Biochemist: The target is an Ecp2 effector domain-containing protein from the fungal order Xylariales, possibly just one domain of it, and the binder is a 64-residue minibinder.

Target: MRFVVSTLPAIALFSKLAIAQDDQWGIWFFSDGCHDTNGYSGTPGDKDKVLTCMPAQTSDPDGNEVPGPYTNIVTSNFESLGMKATLWNDTVCRELITTIDTDGCQVVPANNQIQAFNIGPK

Starting binder: MYEVYIRNVDTYEFYKVIIDESEFKELLSYREDKPFYFRDDEHVYLQVKVDVDGERYLVMIKIK

Predicted complex (target, then binder):
Amino acid sequence: MRFVVSTLPAIALFSKLAIAQDDQWGIWFFSDGCHDTNGYSGTPGDKDKVLTCMPAQTSDPDGNEVPGPYTNIVTSNFESLGMKATLWNDTVCRELITTIDTDGCQVVPANNQIQAFNIGPK
Amino acid sequence: MYEVYIRNVDTYEFYKVIIDESEFKELLSYREDKPFYFRDDEHVYLQVKVDVDGERYLVMIKIK
């Protein structure tokens, strides 16, 4: 087996020529559709990562929490890694919105906001 | 070295790469707006959006 290590310019990191790892999942939350780039929060992990009742909030550069509303979700590599997310309509994880164990773009049912989430194995 | 997670905005293609300091600085030079932060129980991720030749990406960088 041949091991190849190279230094790549940053622009190559966005092509399929980069050496990439696909044993990680990602989840993102959005306020204005799954292609929104202005109001989002997200986190990655591996198949063994567990998050329990994690706030969906993100922070601005000054360190202030930037609350939603988050109404859209994108997941990547959940199906291949056997992951499940649980979405909560409150920050104490008592009002269930839904669970997600598939990849792609999803929208929560009307009148819900993603306030917190769990991640774990399916 | 930095663990970087890249998602194409339109296709949802997602992958992880490991980059050095010079690549990290170059990556940040493509950012379109102020970064945001996400904190979980183990790590802090710097979140930026970048545009490279018309392709838009959401990027997460493990910084703590």
């Amino acid at each position: 087996m041949r091991f190849v290590v190279s230094t790549l310019p940053a622009i190559a990191l966005f092509s399929k020529l980069a050496i990439a790892q696909d044993d990680q999942w990602g989840i993102w939350f959005f306020s204005d559709g799954c292609h929104d780039t202005n109001g989002y929060s997200g986190t990655p992990g591996d198949k063994d990562k567990v998050l329990t009742c994690m706030p969906a909030q993100t922070s601005d550069p000054d360190g202030n929490e930037v609350p939603g509303p988050y109404t859209n979700i994108v997941t990547s590599n959940f199906e291949s890694l056997g992951m499940k997310a649980t979405l909560w309509n409150d920050t104490v994880c008592r009002e269930l919105i839904t669970t997600i164990d598939t990849d792609g773009c999803q929208v929560v049912p009307a009148n819900n906001q993603i306030q917190a989430f769990n991640i774990g194995p399916k | 070295m930095y663990e970087v997670y890249i998602r194409n905005v339109d296709t949802y293609e997602f992958y992880k790469v490991i980059i050095d300091e010079s690549e990290f600085k170059e990556l940040l030079s493509y950012r379109e707006d102020k970064p945001f932060y996400f904190r979980d129980d183990e790590h802090v991720y710097l979140q930026v959006k970048v545009d490279v030749d018309g392709e838009r990406y959401l990027v997460m960088i493990k910084i703590k």

Where do they meet?

Structural biologist: The site spans the target's N-terminal helix, several strands and nearby loops. Every structure and outcome here is a computed prediction, with no binding measurements behind it.

Biochemist: Round one changes the binder's phenylalanine 14 to tyrosine, tyrosine 15 to tryptophan and methionine 60 to serine. What happens?

Structural biologist: It ranks worse than the start. Tyr14 keeps its packing, but Trp15 loses a hydrogen bond to target Leu13. Little Ser60, on strand 5, gives up methionine's hold on target Trp28 and Gly42 through Pro44, and the binder shifts.

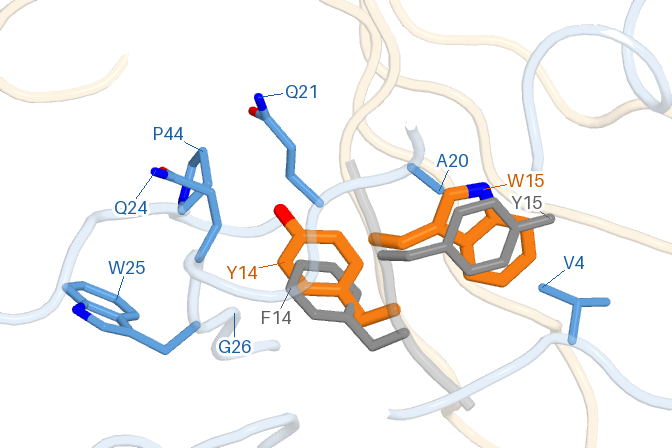
Phenylalanine 14 to tyrosine and tyrosine 15 to tryptophan near target Ala20, Gln24 and Trp25, with old side chains gray, new ones orange and target residues blue. Only one of the repeated predictions is pictured each time, with dashes for its possible hydrogen bonds; the discussion ignores those that don't recur across predictions.

Biochemist: What about valine 17 to leucine with valine 59 to phenylalanine?

Structural biologist: The pair is predicted to impair binding. Leu17, on strand 2, trades target Leu13 for Lys16 and Leu17, while Phe59 loses contact with target Phe14. Larger side chains may fit poorly against this helix.

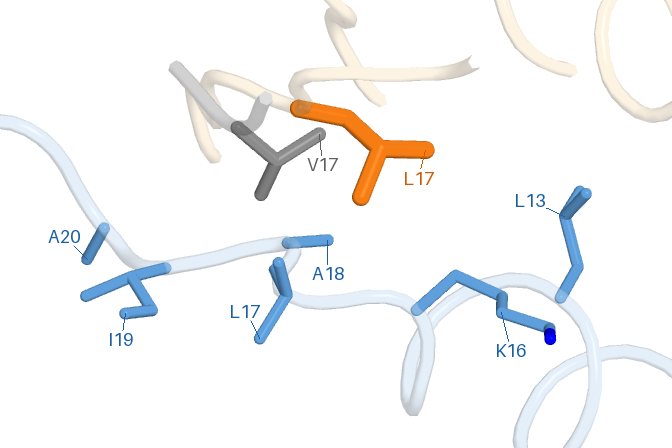
Valine 17 to leucine beside target Leu13, Lys16 and Leu17.

Biochemist: And arginine 7 to tyrosine with valine 59 to alanine?

Structural biologist: That also ranks worse. Tyr7, on strand 1, still lies against target Trp28 and Val74 but drops arginine's hydrogen bond to the Cys34 backbone. Ala59 loses target Phe14, as the bulkier replacement does, so valine may be the size that fits.

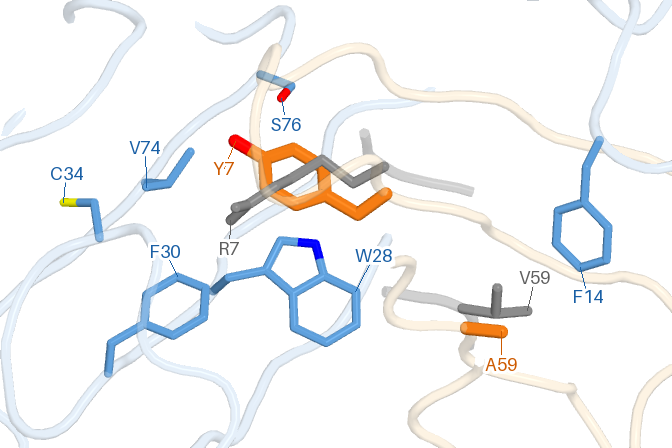
Arginine 7 to tyrosine and valine 59 to alanine, with target Phe14, Trp28 and Cys34.

Biochemist: Next come isoleucine 6 to leucine, lysine 16 to tyrosine and glutamine 47 to tyrosine.

Structural biologist: The ranking hardly moves. Tyr47, on strand 4, spreads onto target Ser41 and Thr58, and Tyr16 keeps lysine's contacts, but Leu6 loosens from the target helix. Gains and losses may cancel, and the starting design stays.

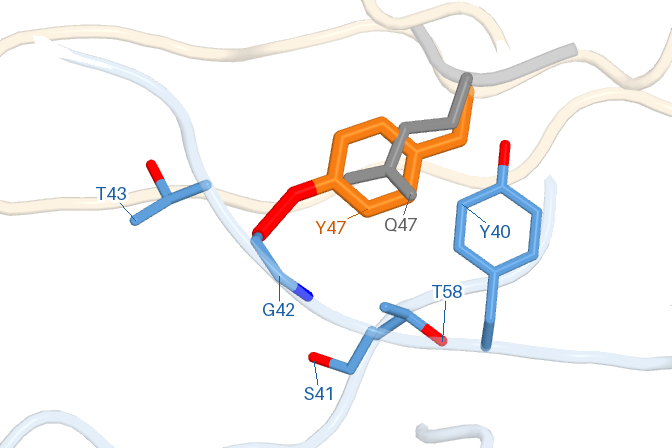
Glutamine 47 to tyrosine near target Tyr40, Ser41 and Thr58.

Biochemist: How do arginine 7 to methionine and valine 48 to isoleucine fare?

Structural biologist: They are predicted to improve binding, and both carry forward in the best design so far. Met7 rests on target Trp28, and binder Tyr12 takes over the hydrogen bond to target Cys34. Ile48 keeps its backbone bond to target Tyr40. Flexible, uncharged methionine plausibly suits the tryptophan ring, though either mutation could be responsible.

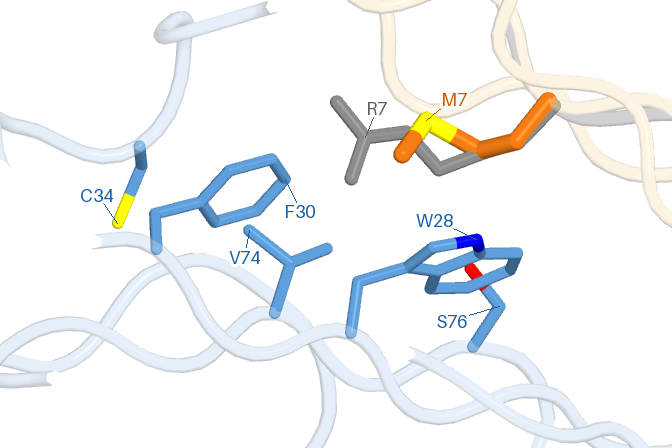
Arginine 7 to methionine beside target Trp28, Phe30 and Cys34.

Biochemist: Then phenylalanine 14 to lysine, glutamate 26 to arginine and valine 50 to leucine?

Structural biologist: This ranks far worse than the best design so far. Lys14, on strand 2, bonds to the backbone of target Gln24 but leaves Trp28, and a charged chain is probably a poor substitute for a ring there. Arg26 reaches target Pro9, while Leu50 loses target Phe14.

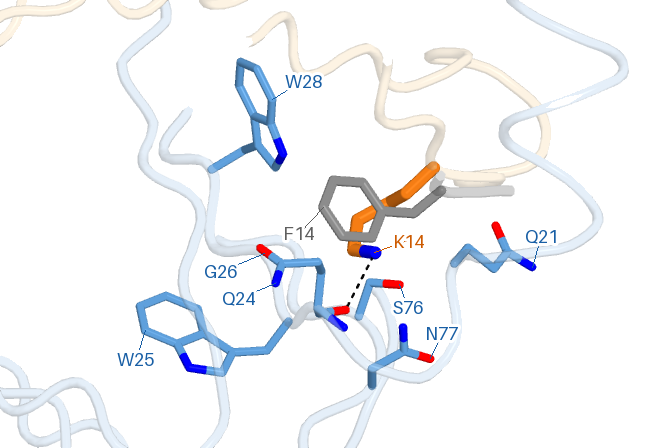
Phenylalanine 14 to lysine among target Gln24, Trp25 and Trp28.

Biochemist: What of aspartate 41 to glutamate and aspartate 53 to serine?

Structural biologist: Predicted binding is essentially unchanged, and neither is kept. Both are loop positions with little or no target contact before or after, which probably explains the tolerance.

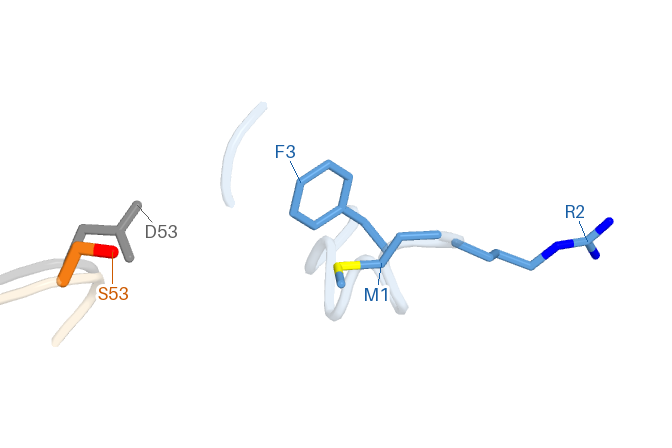
Aspartate 53 to serine, with target Met1, Arg2 and Phe3.

Biochemist: Now tyrosine 12 to tryptophan, phenylalanine 14 to isoleucine and phenylalanine 38 to isoleucine.

Structural biologist: Together they rank worse. Trp12 touches more of the target but loses the hydrogen bond to its His35. Ile14 no longer covers target Gln24 through Gly26, and Ile38, on strand 3, abandons target Thr43, Met54 and Phe117. Isoleucine is hydrophobic too, but seems to lack the rings' reach.

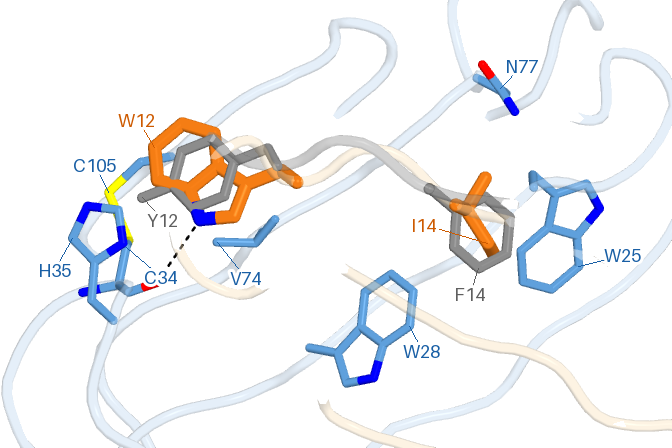
Tyrosine 12 to tryptophan and phenylalanine 14 to isoleucine near target Trp25, Trp28 and His35.

Biochemist: And tyrosine 45 to alanine with aspartate 53 to isoleucine?

Structural biologist: They are predicted to impair binding severely. Ala45, on strand 4, loses target Pro44 and meets Tyr40 as the binder shifts position. Ile53 makes no lasting contact. Losing the ring against proline is a plausible cause, though a hydrophobic residue might also unsettle the loop at 53.

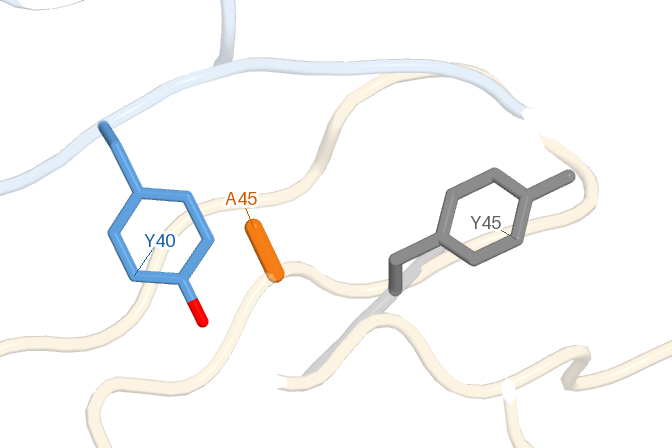
Tyrosine 45 to alanine near target Tyr40, with the old binder laid onto the new pose.

Biochemist: What do valine 17 to isoleucine and valine 52 to methionine do?

Structural biologist: The design ranks worse. Ile17 gains target Lys16 and Leu17, and Met52 adds target Ala10, but binder Ile6 and Val50 both lose target Phe14. Again, extra bulk along the helix may displace neighbours.

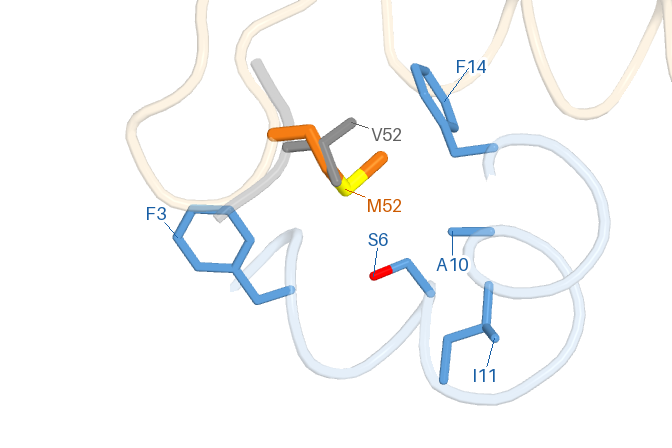
Valine 52 to methionine near target Ala10, Ile11 and Phe14.

Biochemist: Next are tyrosine 15 to phenylalanine, phenylalanine 36 to lysine and glutamine 47 to leucine.

Structural biologist: This ranks better, and all three join the best design so far. Phe15 exchanges a hydrogen bond to target Leu13 for hydrophobic contact with Leu17. Lys36, on strand 3, leaves target Asp60 and Val66 to lie against Tyr40 and bond to its backbone. Leu47 gives up a bond to target Gly42 but covers Tyr40 and Ser41. Binder Asp33 and Lys49 also gain bonds to that tyrosine, so enclosing it may be the advantage, though no mutation is isolated.

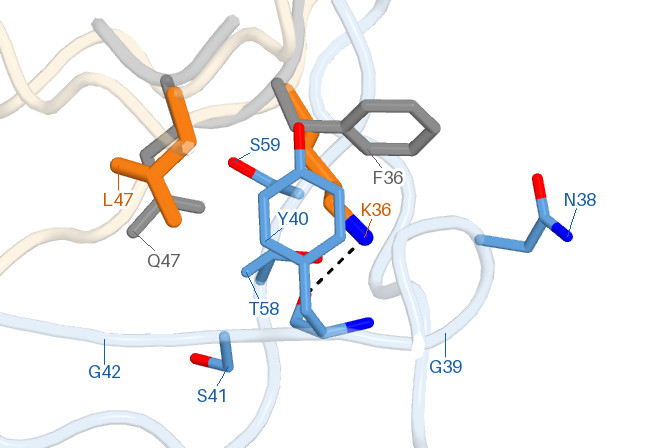
Phenylalanine 36 to lysine and glutamine 47 to leucine around target Tyr40, Ser41 and Thr58.

Biochemist: How about aspartate 10 to glutamate and leucine 58 to asparagine?

Structural biologist: They are predicted to impair binding. Leu58, on strand 5, nestles among target Trp28, Phe30, Thr37 and Tyr40, whereas polar Asn58 only grazes this largely aromatic patch. Glu10 has no stable partner, and neighbouring Val9 loses target His35 and Thr37.

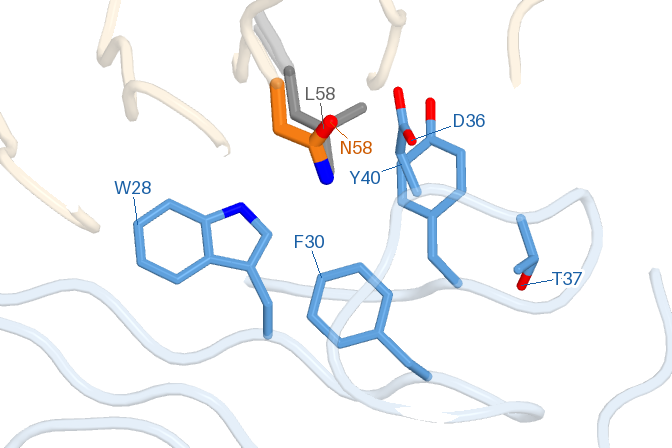
Leucine 58 to asparagine among target Trp28, Phe30 and Tyr40.

Biochemist: And isoleucine 6 to proline, tyrosine 12 to histidine and leucine 58 to asparagine?

Structural biologist: That combination ranks worse. Pro6 still touches target Phe14, though proline generally suits strands poorly. The shorter His12 keeps the bond to target Cys34 but loses His35 and Cys105, and Asn58 retains only target Tyr40.

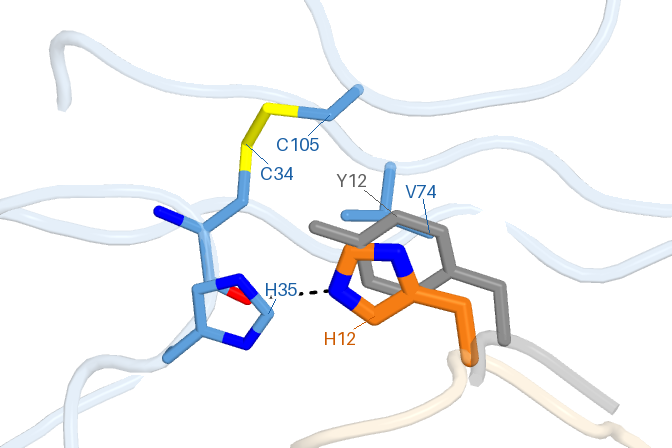
Tyrosine 12 to histidine near target Cys34, His35 and Val74.

Biochemist: Now methionine 7 to valine, glutamate 42 to valine and arginine 56 to lysine.

Structural biologist: The result ranks far worse. Val7 still meets target Trp28, and positions 42 and 56 have little contact to lose. Binder Val9 does let go of target His35 and Thr37, but the contacts don't fully explain so large a drop.

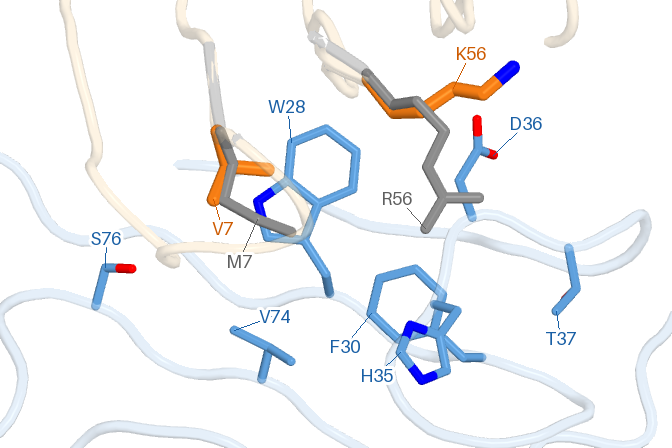
Methionine 7 to valine and arginine 56 to lysine near target Trp28, His35 and Asp36.

Biochemist: What about tyrosine 12 to histidine and leucine 58 to asparagine, leaving Ile6 alone?

Structural biologist: It still ranks worse, so the proline isn't needed for a decline. His12 again loses target His35 and Cys105, and Asn58 loses target Trp28, Phe30 and Thr37. Their separate costs remain unknown.

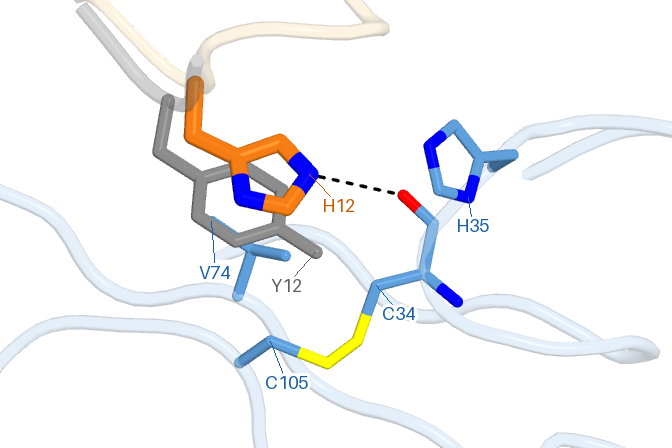
Tyrosine 12 to histidine, with target His35, Val74 and Cys105.

Biochemist: Then aspartate 10 to phenylalanine and tyrosine 30 to methionine?

Structural biologist: The design ranks about level and isn't adopted. Phe10 settles against target His35, while Met30, in the binder's helix, keeps target Ala10 but loses Pro9. Binder Tyr12 also loses hydrogen bonds, perhaps offsetting the new packing.

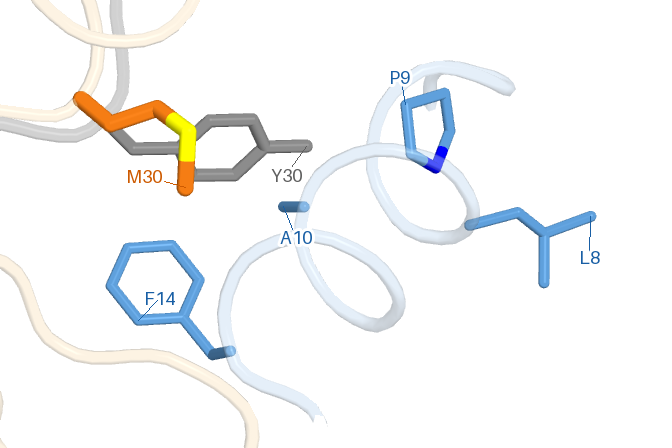
Tyrosine 30 to methionine beside target Pro9 and Ala10.

Biochemist: And leucine 47 to valine, arginine 56 to asparagine and tyrosine 57 to phenylalanine?

Structural biologist: These are predicted to impair binding. Shorter Val47 keeps target Tyr40 but misses Ser41, Asn56 makes no consistent contact, and Phe57 loses target Phe14. Each is smaller than the residue it replaces, so lost reach may matter.

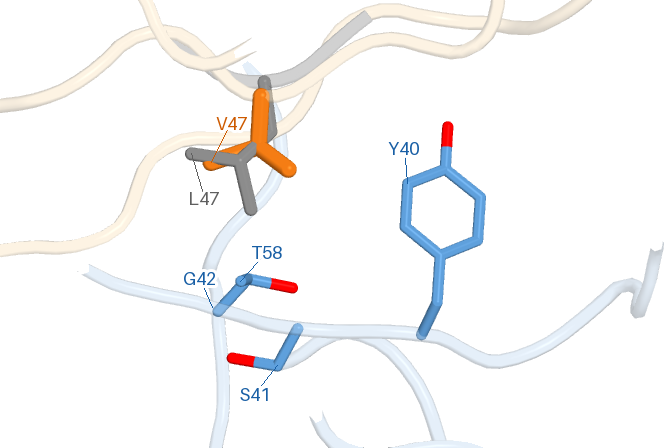
Leucine 47 to valine beside target Tyr40 and Ser41.

Biochemist: What happens with tyrosine 5 to arginine and lysine 49 to glutamine?

Structural biologist: They rank worse. Arg5, on strand 1, stays against target Gln24 and Pro44 but loses the hydrogen bond to Gln24. Gln49, on strand 4, still bonds to target Thr37 and Tyr40 but no longer to Asn38. Those missing polar links may account for it.

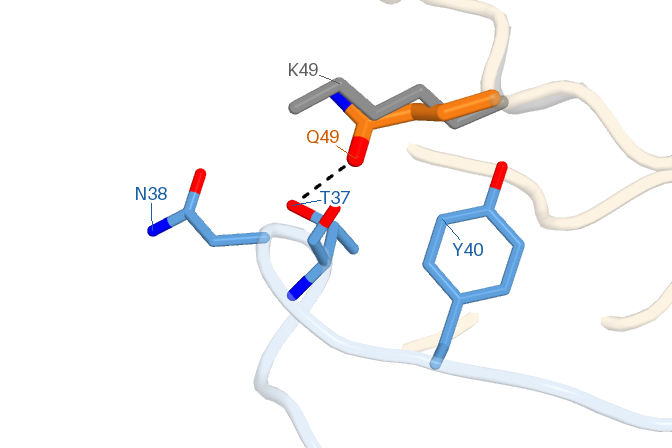
Lysine 49 to glutamine near target Thr37, Asn38 and Tyr40.

Biochemist: Which design comes out best overall?

Structural biologist: The one from round eleven, carrying Met7, Phe15, Lys36, Leu47 and Ile48. It ranks far better than the start, with a confidently predicted interface.

Final binder: MYEVYIMNVDTYEFFKVIIDESEFKELLSYREDKPKYFRDDEHVYLLIKVDVDGERYLVMIKIK

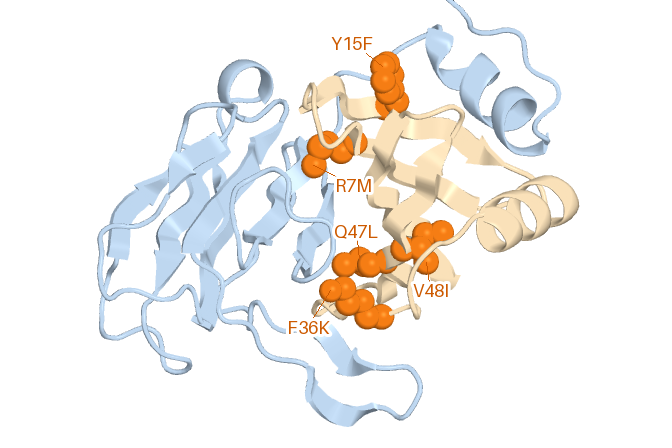
The final complex, with the target pale blue, the binder pale orange and side chains that differ from the start as orange spheres.

Biochemist: So what does this target want from a binder?

Structural biologist: Mutations come in groups, so individual preferences are inferences. The predictions favor hydrophobic cover for target Trp28, supplied by binder Met7, Phe14, Leu58 and Met60. Around target Tyr40 they favor a mixture: Leu47 for packing, Lys36 for packing and hydrogen bonding, and Asp33 and Lys49 as further polar partners.

They also favor keeping the binder's rings: Tyr5 and Tyr45 against target Pro44, Tyr12 at target His35, and Phe38 against target Met54 and Phe117. Along the target helix, binder Phe15 and compact valines at 17 and 52 appear to fit. Avoid extra bulk at those valines, small polar residues at 58 or 60, and removing the rings at 14, 38 or 45.